Biochemist: How does the starting antibody Fv sit on its target, a four helix bundle protein from the Bacteroidota/Chlorobiota group?

Target: MANELEDRLFNFSIRIIGGVRKLPNEKEYKVIAYQLIKSATSVGANYQEAQGAVSQADFTNKIGLCLKEIRETNYWIRIIIAIYHNEKTDWETLKQESNELKNILASIYNKMKLKK

Starting design: VH: QVQLVESGGGVVRPGRSLRLSCAASGFTFSSYEMNWVRQAPGKGLEWVAYIFPTIGITYYRDSVKGRFTISRDDSKNTLYLQMNSLRTEDTAVYYCARDEILSSSDGSGGIGIDVWGLGTTVTVSS VL: DIVMTQSPLSLSVTPGEPASISCRSSQSLVDDDGNNYLDWYLQKPGHSPQLLIYLASNRASGVPDRFSGSGSGTEYTLKISRVEAEDVGVYYCMQSLDGPSTFGQGTKLEIK

Predicted starting complex, target first:
Amino acid sequence: MANELEDRLFNFSIRIIGGVRKLPNEKEYKVIAYQLIKSATSVGANYQEAQGAVSQADFTNKIGLCLKEIRETNYWIRIIIAIYHNEKTDWETLKQESNELKNILASIYNKMKLKK
Amino acid sequence: QVQLVESGGGVVRPGRSLRLSCAASGFTFSSYEMNWVRQAPGKGLEWVAYIFPTIGITYYRDSVKGRFTISRDDSKNTLYLQMNSLRTEDTAVYYCARDEILSSSDGSGGIGIDVWGLGTTVTVSS
Amino acid sequence: DIVMTQSPLSLSVTPGEPASISCRSSQSLVDDDGNNYLDWYLQKPGHSPQLLIYLASNRASGVPDRFSGSGSGTEYTLKISRVEAEDVGVYYCMQSLDGPSTFGQGTKLEIK
Repeated sequence: MANELEDRLFNFSIRIIGGVRKLPNEKEYKVIAYQLIKSATSVGANYQEAQGAVSQADFTNKIGLCLKEIRETNYWIRIIIAIYHNEKTDWETLKQESNELKNILASIYNKMKLKK
Repeated sequence: QVQLVESGGGVVRPGRSLRLSCAASGFTFSSYEMNWVRQAPGKGLEWVAYIFPTIGITYYRDSVKGRFTISRDDSKNTLYLQMNSLRTEDTAVYYCARDEILSSSDGSGGIGIDVWGLGTTVTVSS
Repeated sequence: DIVMTQSPLSLSVTPGEPASISCRSSQSLVDDDGNNYLDWYLQKPGHSPQLLIYLASNRASGVPDRFSGSGSGTEYTLKISRVEAEDVGVYYCMQSLDGPSTFGQGTKLEIK
């Protein structure tokens, strides 16, 4: 069985791709769209890699990569919200989801770091 | 409906063993961190053990390390606590507890223990 | 382990009056993103604990808005704006930053 976070990250990637498809065909949007899709899909991909980790340290490192990518994804979404004035509610919802995913990944990362 | 039901408590002498079980229902068990939390009579809450889903990373409080083993069987939606070499200070109500790995500002739940079982009583006495 | 210290340990409140419970941690509970990993639980007499507040200030589902949480770093506060009879029980803070999580000693709230 896939866990809820795994499915949630997959669905987030699909929603990001859907949102990007609606962006204008202008150079600045193309650059942002490429970066956003890459970072958003990398979160889920790194989480999949973490499920096959060979140690707690390996798992923690892979979760750290997820955390890096979701922070970047949030940044690109915030840029889109600032410059693109259509589908505002959709992009605000994606921003909220990215922030929630970031908080989950940060919690996992913090719990897995060796205390001593 | 989300539910956790503990079983396996009882009265035993020091040095003996017990195995607690917790049957989970109403949610995707394999997606959640699970815990055992205990409460000695008239005392506060005490975290005992933790298990991460999937890869099975575990943590224990120092006083039970080496004596207790937390495990899970995701195919049976069941959490276990094997308690060996029991001591009188292990006497408590033991709660099965679900950690929510989802953090949200919209009130969908948080990082913390959102679902608790009713508890099972373990008494260790001579 | 992170030590959690609650005060007061006991509180007697007239119905309708406010109540405030403090929790202090031996280390900061803030992560790199500014989240405060401090939860509040209520254990009513004869019942299992229930989550009230997560991440210092967020109310759990079904929790009345008279409950609020605040604080950052090492100092946190749970406030009840108007205490009701159903609010009696023992309140616990818990850190969820490091595993294993650790609880405060508890604060018993009673009605005068």

Structural biologist: Every structure and outcome here is a prediction, not a measurement. Numbering is sequential along each chain, and antibody residues are marked heavy or light. Heavy Glu33 and Asp99 form salt bridges with target Lys111, while heavy CDR2 covers a hydrophobic patch of target Phe59, Ile108 and Met112. Light CDR1 reaches target Arg71, Asn103 and Ser107.

Biochemist: Does heavy isoleucine 55 to phenylalanine, with heavy serine 103 to glycine, make it stickier?

Structural biologist: No, it is predicted to be less sticky. Heavy Ile55 rests against target Gln51 and Phe59, while heavy Ser103, in CDR3, has no stable partner. The mutant cannot be placed reliably, so contacts cannot explain the loss.

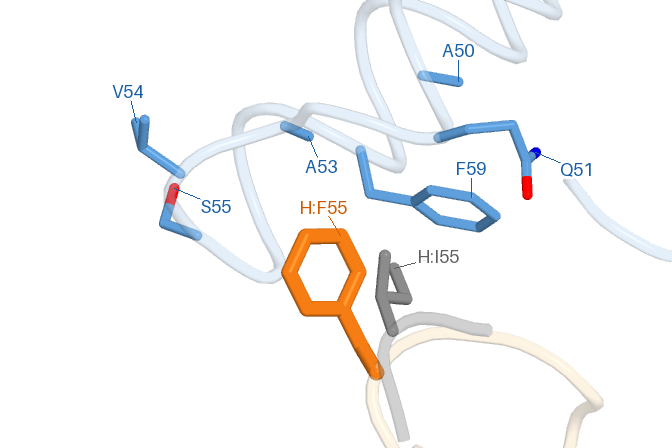
Heavy isoleucine 55 to phenylalanine near target Gln51 and Phe59, with the old side chain gray, the new orange and target residues blue. Only one of the repeated predictions is pictured each time, with dashes for its possible hydrogen bonds; the discussion ignores those that don't recur across predictions.

Biochemist: What would you expect from heavy proline 53 to isoleucine?

Structural biologist: Expect weaker binding, likely. This CDR2 proline makes no consistent contact, and the mutant's placement is uncertain. Its rigid ring may help shape the loop, and it stays.

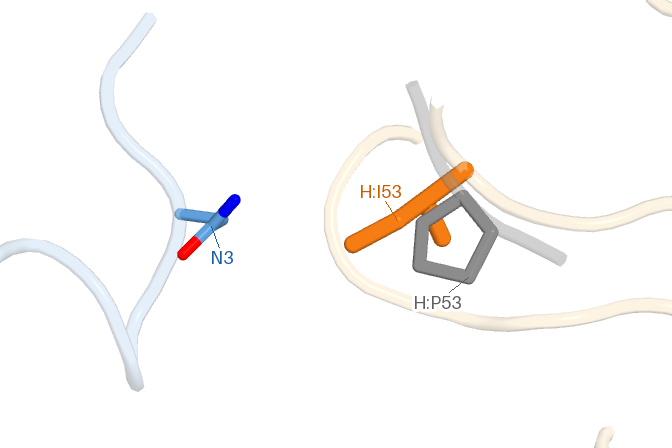
Heavy proline 53 to isoleucine near target Asn3.

Biochemist: Would heavy isoleucine 55 to proline, with heavy serine 103 to threonine, leave binding unaffected?

Structural biologist: No, predicted binding rises, and this becomes the working design. Heavy Pro55 gives up the isoleucine's contacts, and heavy Thr103 only grazes target Arg8 and Glu100. The antibody shifts, with heavy Ser31 trading its hydrogen bond to target Glu4 for bonds to target Met1, Ala2 and Asn3. That repositioning may help, but neither mutation can be credited alone.

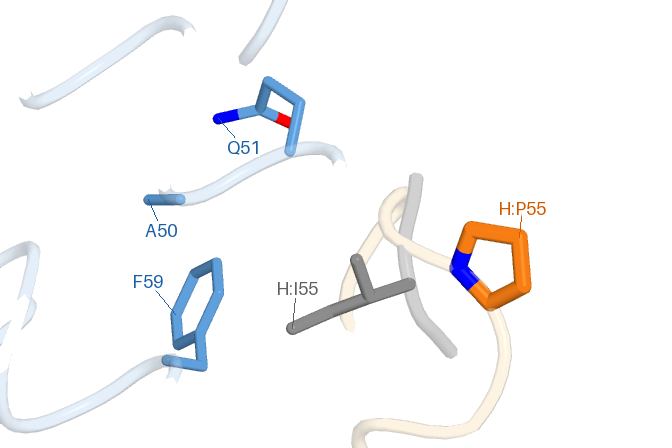
Heavy isoleucine 55 to proline near target Ala50, Gln51 and Phe59.

Biochemist: Does heavy serine 108 to threonine make it stickier?

Structural biologist: No, about equally sticky in the model, so serine stays. This CDR3 position skims target Glu100 and Asn103, and threonine adds only a faint touch on target Asn99.

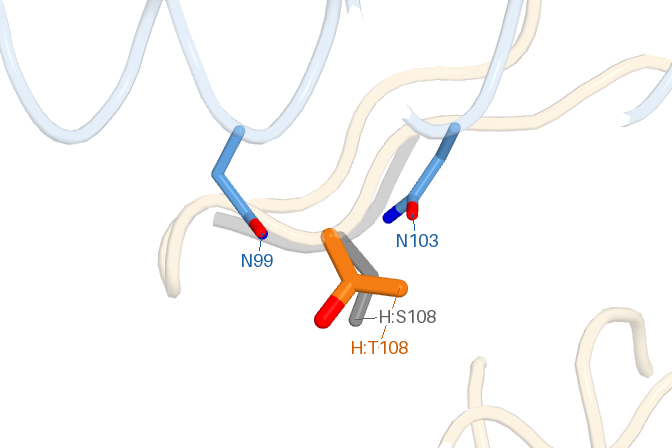
Heavy serine 108 to threonine near target Asn99 and Asn103.

Biochemist: What should I expect from heavy phenylalanine 52 to leucine?

Structural biologist: Expect roughly unchanged binding. Leucine still meets target Phe59 and Met112 but loses target Ile108. A smaller hydrophobic side chain apparently suffices here in CDR2, though the working design keeps phenylalanine.

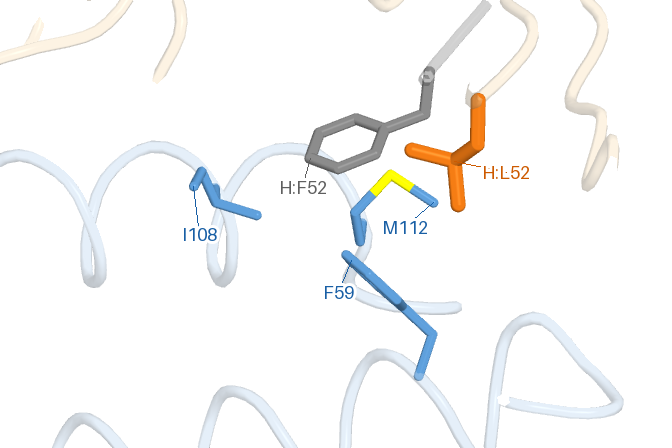
Heavy phenylalanine 52 to leucine near target Phe59, Ile108 and Met112.

Biochemist: Is binding unaffected by heavy isoleucine 57 to leucine plus light leucine 97 to methionine?

Structural biologist: No, computed binding drops, so neither is kept. Heavy Leu57 retains target Gln56 and Phe59 but exchanges target Met112 for Ser55. Light position 97, in CDR3, brushes target Asn110 and Lys113 either way. Poorer coverage of the hydrophobic patch is plausible, but the two effects are not separated.

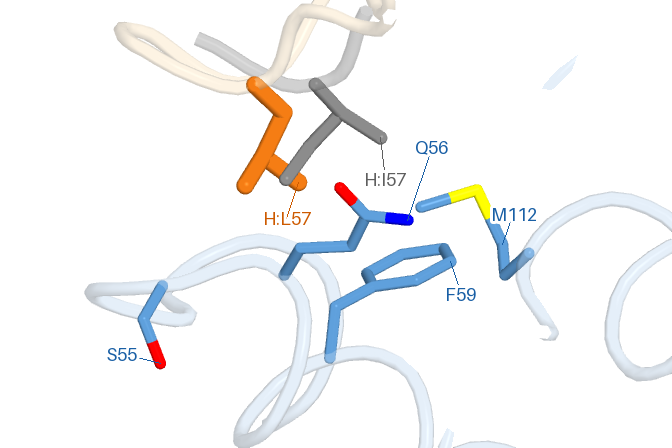
Heavy isoleucine 57 to leucine near target Ser55, Gln56, Phe59 and Met112.

Biochemist: Do heavy serine 30 to tyrosine and heavy tyrosine 59 to arginine make it stickier?

Structural biologist: No, modelled stickiness is similar, and neither carries forward. Heavy Tyr30, in CDR1, gains contact with target Asn3. Heavy Arg59 hydrogen bonds to the backbone of target Lys111 and Lys113, but loses the tyrosine's contacts with target Gln56 and Met112. Gains and losses may cancel.

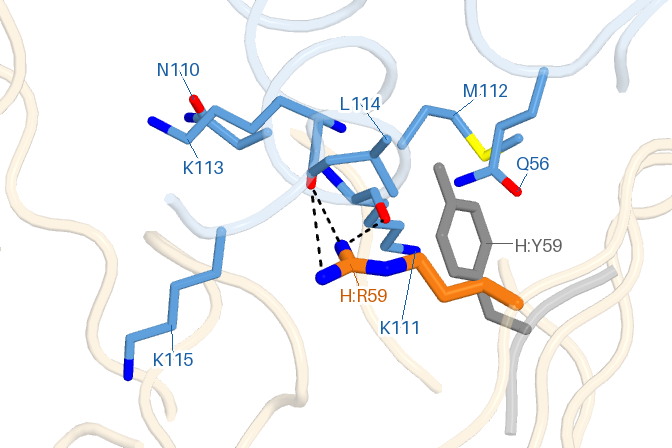
Heavy tyrosine 59 to arginine near target Gln56, Lys111, Met112 and Lys113.

Biochemist: What would you expect from heavy isoleucine 101 to glutamate, with heavy threonine 103 back to serine?

Structural biologist: Expect little change in binding, so the working design stands. In CDR3, heavy Glu101 leaves target Met1 and Ile104 for hydrogen bonds to target Ser107 and the Ile108 backbone, plus a salt bridge to target Lys111. Heavy Ser103 merely grazes target Glu4. The cost of stripping water from glutamate may offset its new bonds.

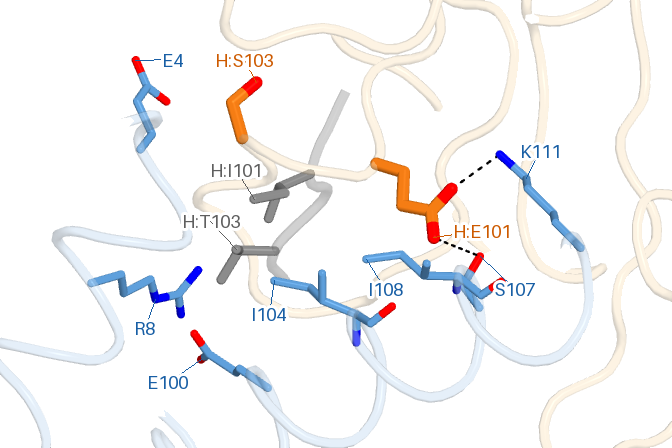
Heavy isoleucine 101 to glutamate and threonine 103 to serine near target Glu4, Ile104, Ser107 and Lys111.

Biochemist: Would light glycine 99 to alanine and light proline 100 to histidine leave binding unaffected?

Structural biologist: No, binding is predicted to rise, and both join the working design. In CDR3, light Gly99 only skims target Asn110 and Leu114, whereas alanine sits against target Lys111, whose backbone gains a hydrogen bond from heavy Tyr59. Light position 100 has no lasting contact either way. The added methyl, altered loop flexibility or both could be responsible.

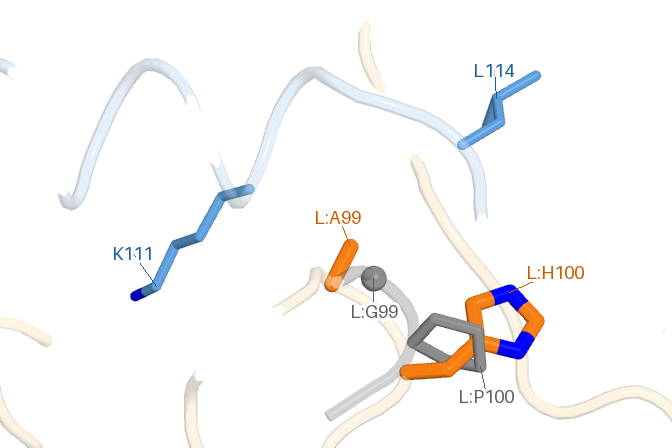
Light glycine 99 to alanine and proline 100 to histidine near target Lys111 and Leu114.

Biochemist: Does heavy isoleucine 111 to methionine make it stickier?

Structural biologist: No, less sticky by prediction, so it is dropped. This CDR3 isoleucine lies against target Met1, Ile104, Ser107 and Ile108. Methionine loses both target isoleucines and reaches target Lys111. Its longer, flexible chain may fit this space poorly.

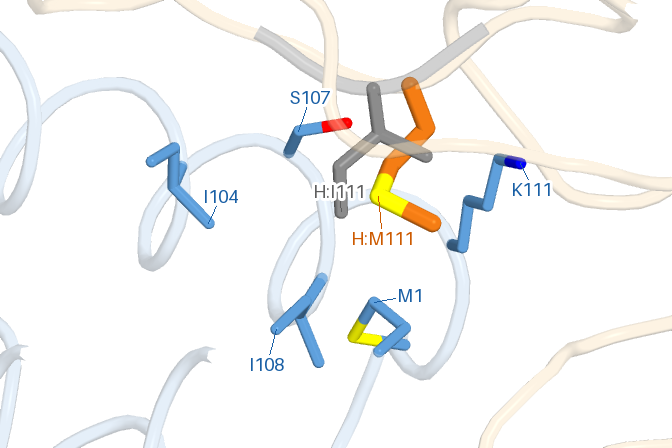
Heavy isoleucine 111 to methionine near target Ile104, Ser107, Ile108 and Lys111.

Biochemist: And what would you expect from heavy isoleucine 111 to asparagine?

Structural biologist: Expect about the same binding, so isoleucine remains. Asparagine also loses the hydrophobic contacts, so that loss alone cannot explain the methionine result. Its hydrogen bond to target Ser107 may compensate.

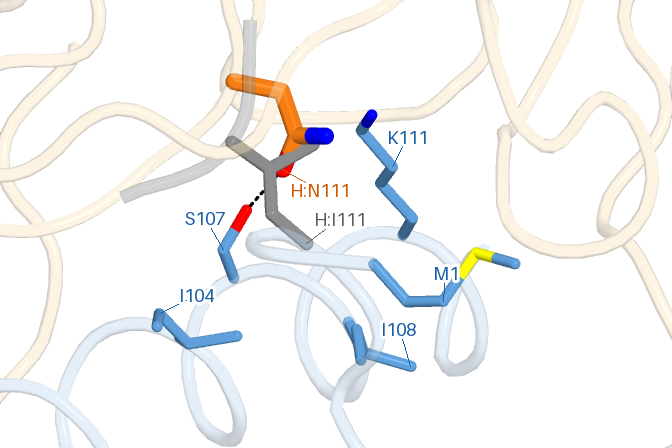
Heavy isoleucine 111 to asparagine near target Ile104, Ser107 and Ile108.

Biochemist: Is it true that light aspartate 33 to phenylalanine leaves binding unaffected?

Structural biologist: No, computed binding rises, and the working design takes it. This CDR1 aspartate forms a salt bridge with target Arg71 and touches target Lys102. The ring instead lies across target Leu67, Arg71 and Ala106. Covering that largely nonpolar surface seems worth more than a salt bridge competing with water.

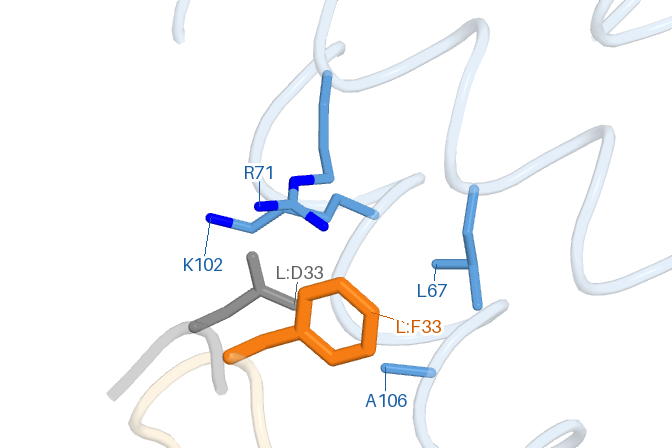
Light aspartate 33 to phenylalanine near target Leu67, Arg71, Lys102 and Ala106.

Biochemist: Does heavy isoleucine 101 to serine make it stickier?

Structural biologist: Yes, stickier in the model, and it is kept. Isoleucine here contacts target Met1, Glu4, Leu5 and Ile104, while serine just brushes target Ile104, Ser107 and Lys111. The antibody shifts: heavy Ser31 releases target Met1 and Ala2 and, along with heavy Thr28, hydrogen bonds to target Glu4. A small side chain may allow a seating that isoleucine and glutamate do not.

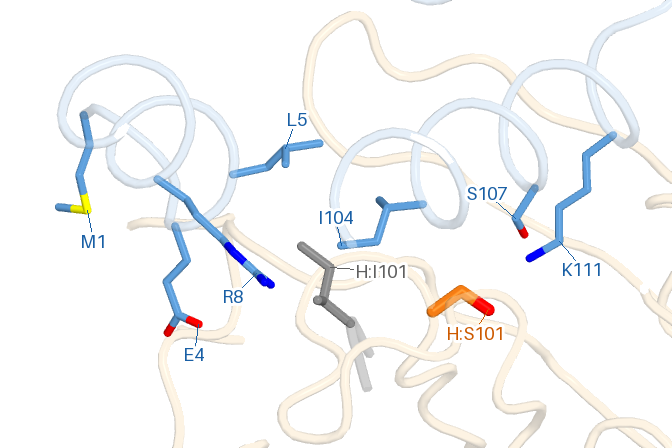
Heavy isoleucine 101 to serine near target Met1, Glu4, Leu5 and Ile104.

Biochemist: What would you expect from heavy aspartate 99 to glutamate with light leucine 29 to valine?

Structural biologist: Expect much weaker binding, so both are discarded. Heavy Glu99, in CDR3, retains the salt bridge to target Lys111, and light position 29, in CDR1, has no regular contact either way. However, heavy Thr54, Ile57 and Tyr59 lose contact with target Gln51, Phe59 and Met112, respectively. The longer acid may displace the antibody, or valine may reshape its loop.

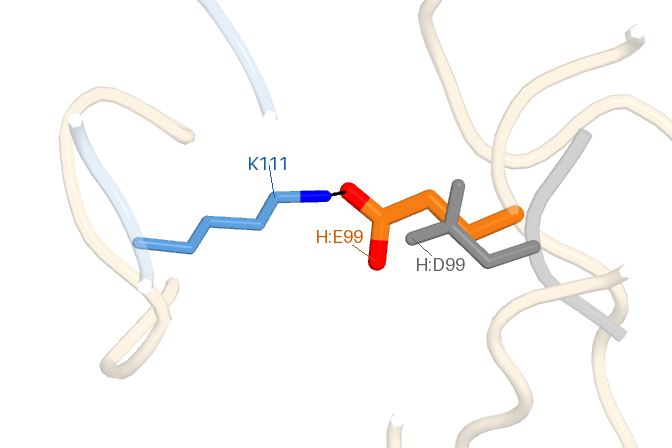
Heavy aspartate 99 to glutamate near target Lys111.

Biochemist: Would heavy proline 55 to leucine with heavy serine 108 to threonine leave binding unaffected?

Structural biologist: Yes, predicted binding is essentially unaffected, and neither is adopted. Heavy Pro55 now touches target Phe59, and leucine does likewise. Heavy Thr108 loses only a faint contact with target Asn103.

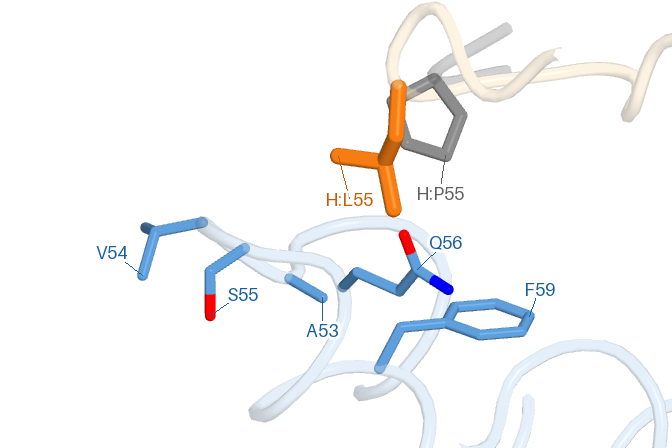
Heavy proline 55 to leucine near target Gln56 and Phe59, with the old binder laid onto the new pose.

Biochemist: Which design comes out best overall?

Structural biologist: The one with heavy Pro55, Ser101 and Thr103 and light Phe33, Ala99 and His100. It is predicted to bind far better than the start, with moderate confidence in its interface.

Final design: VH: QVQLVESGGGVVRPGRSLRLSCAASGFTFSSYEMNWVRQAPGKGLEWVAYIFPTPGITYYRDSVKGRFTISRDDSKNTLYLQMNSLRTEDTAVYYCARDESLTSSDGSGGIGIDVWGLGTTVTVSS VL: DIVMTQSPLSLSVTPGEPASISCRSSQSLVDDFGNNYLDWYLQKPGHSPQLLIYLASNRASGVPDRFSGSGSGTEYTLKISRVEAEDVGVYYCMQSLDAHSTFGQGTKLEIK

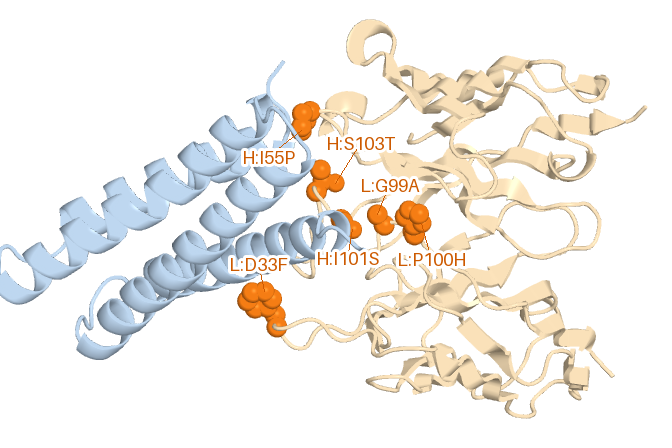
The whole final complex, with the target pale blue, the binder pale orange and side chains that differ from the start as orange spheres.

Biochemist: So what does this target want from a binder?

Structural biologist: The predictions favor acids at heavy 33 and 99 around target Lys111, and hydrophobic side chains at heavy 50, 52 and 57 over the patch around target Met112. They favor an aromatic ring at light 33 beside target Leu67, a small residue at heavy 101, and hydroxyls at heavy 28 and 31 for target Glu4. Heavy Pro55 with Thr103, and light Ala99 with His100, are supported only as pairs.

They argue against isoleucine at heavy 53, methionine at heavy 111, heavy Phe55 with Gly103, heavy Leu57 with light Met97, and especially heavy Glu99 with light Val29. Even conservative mutations can be costly here, so shape appears to matter alongside chemistry.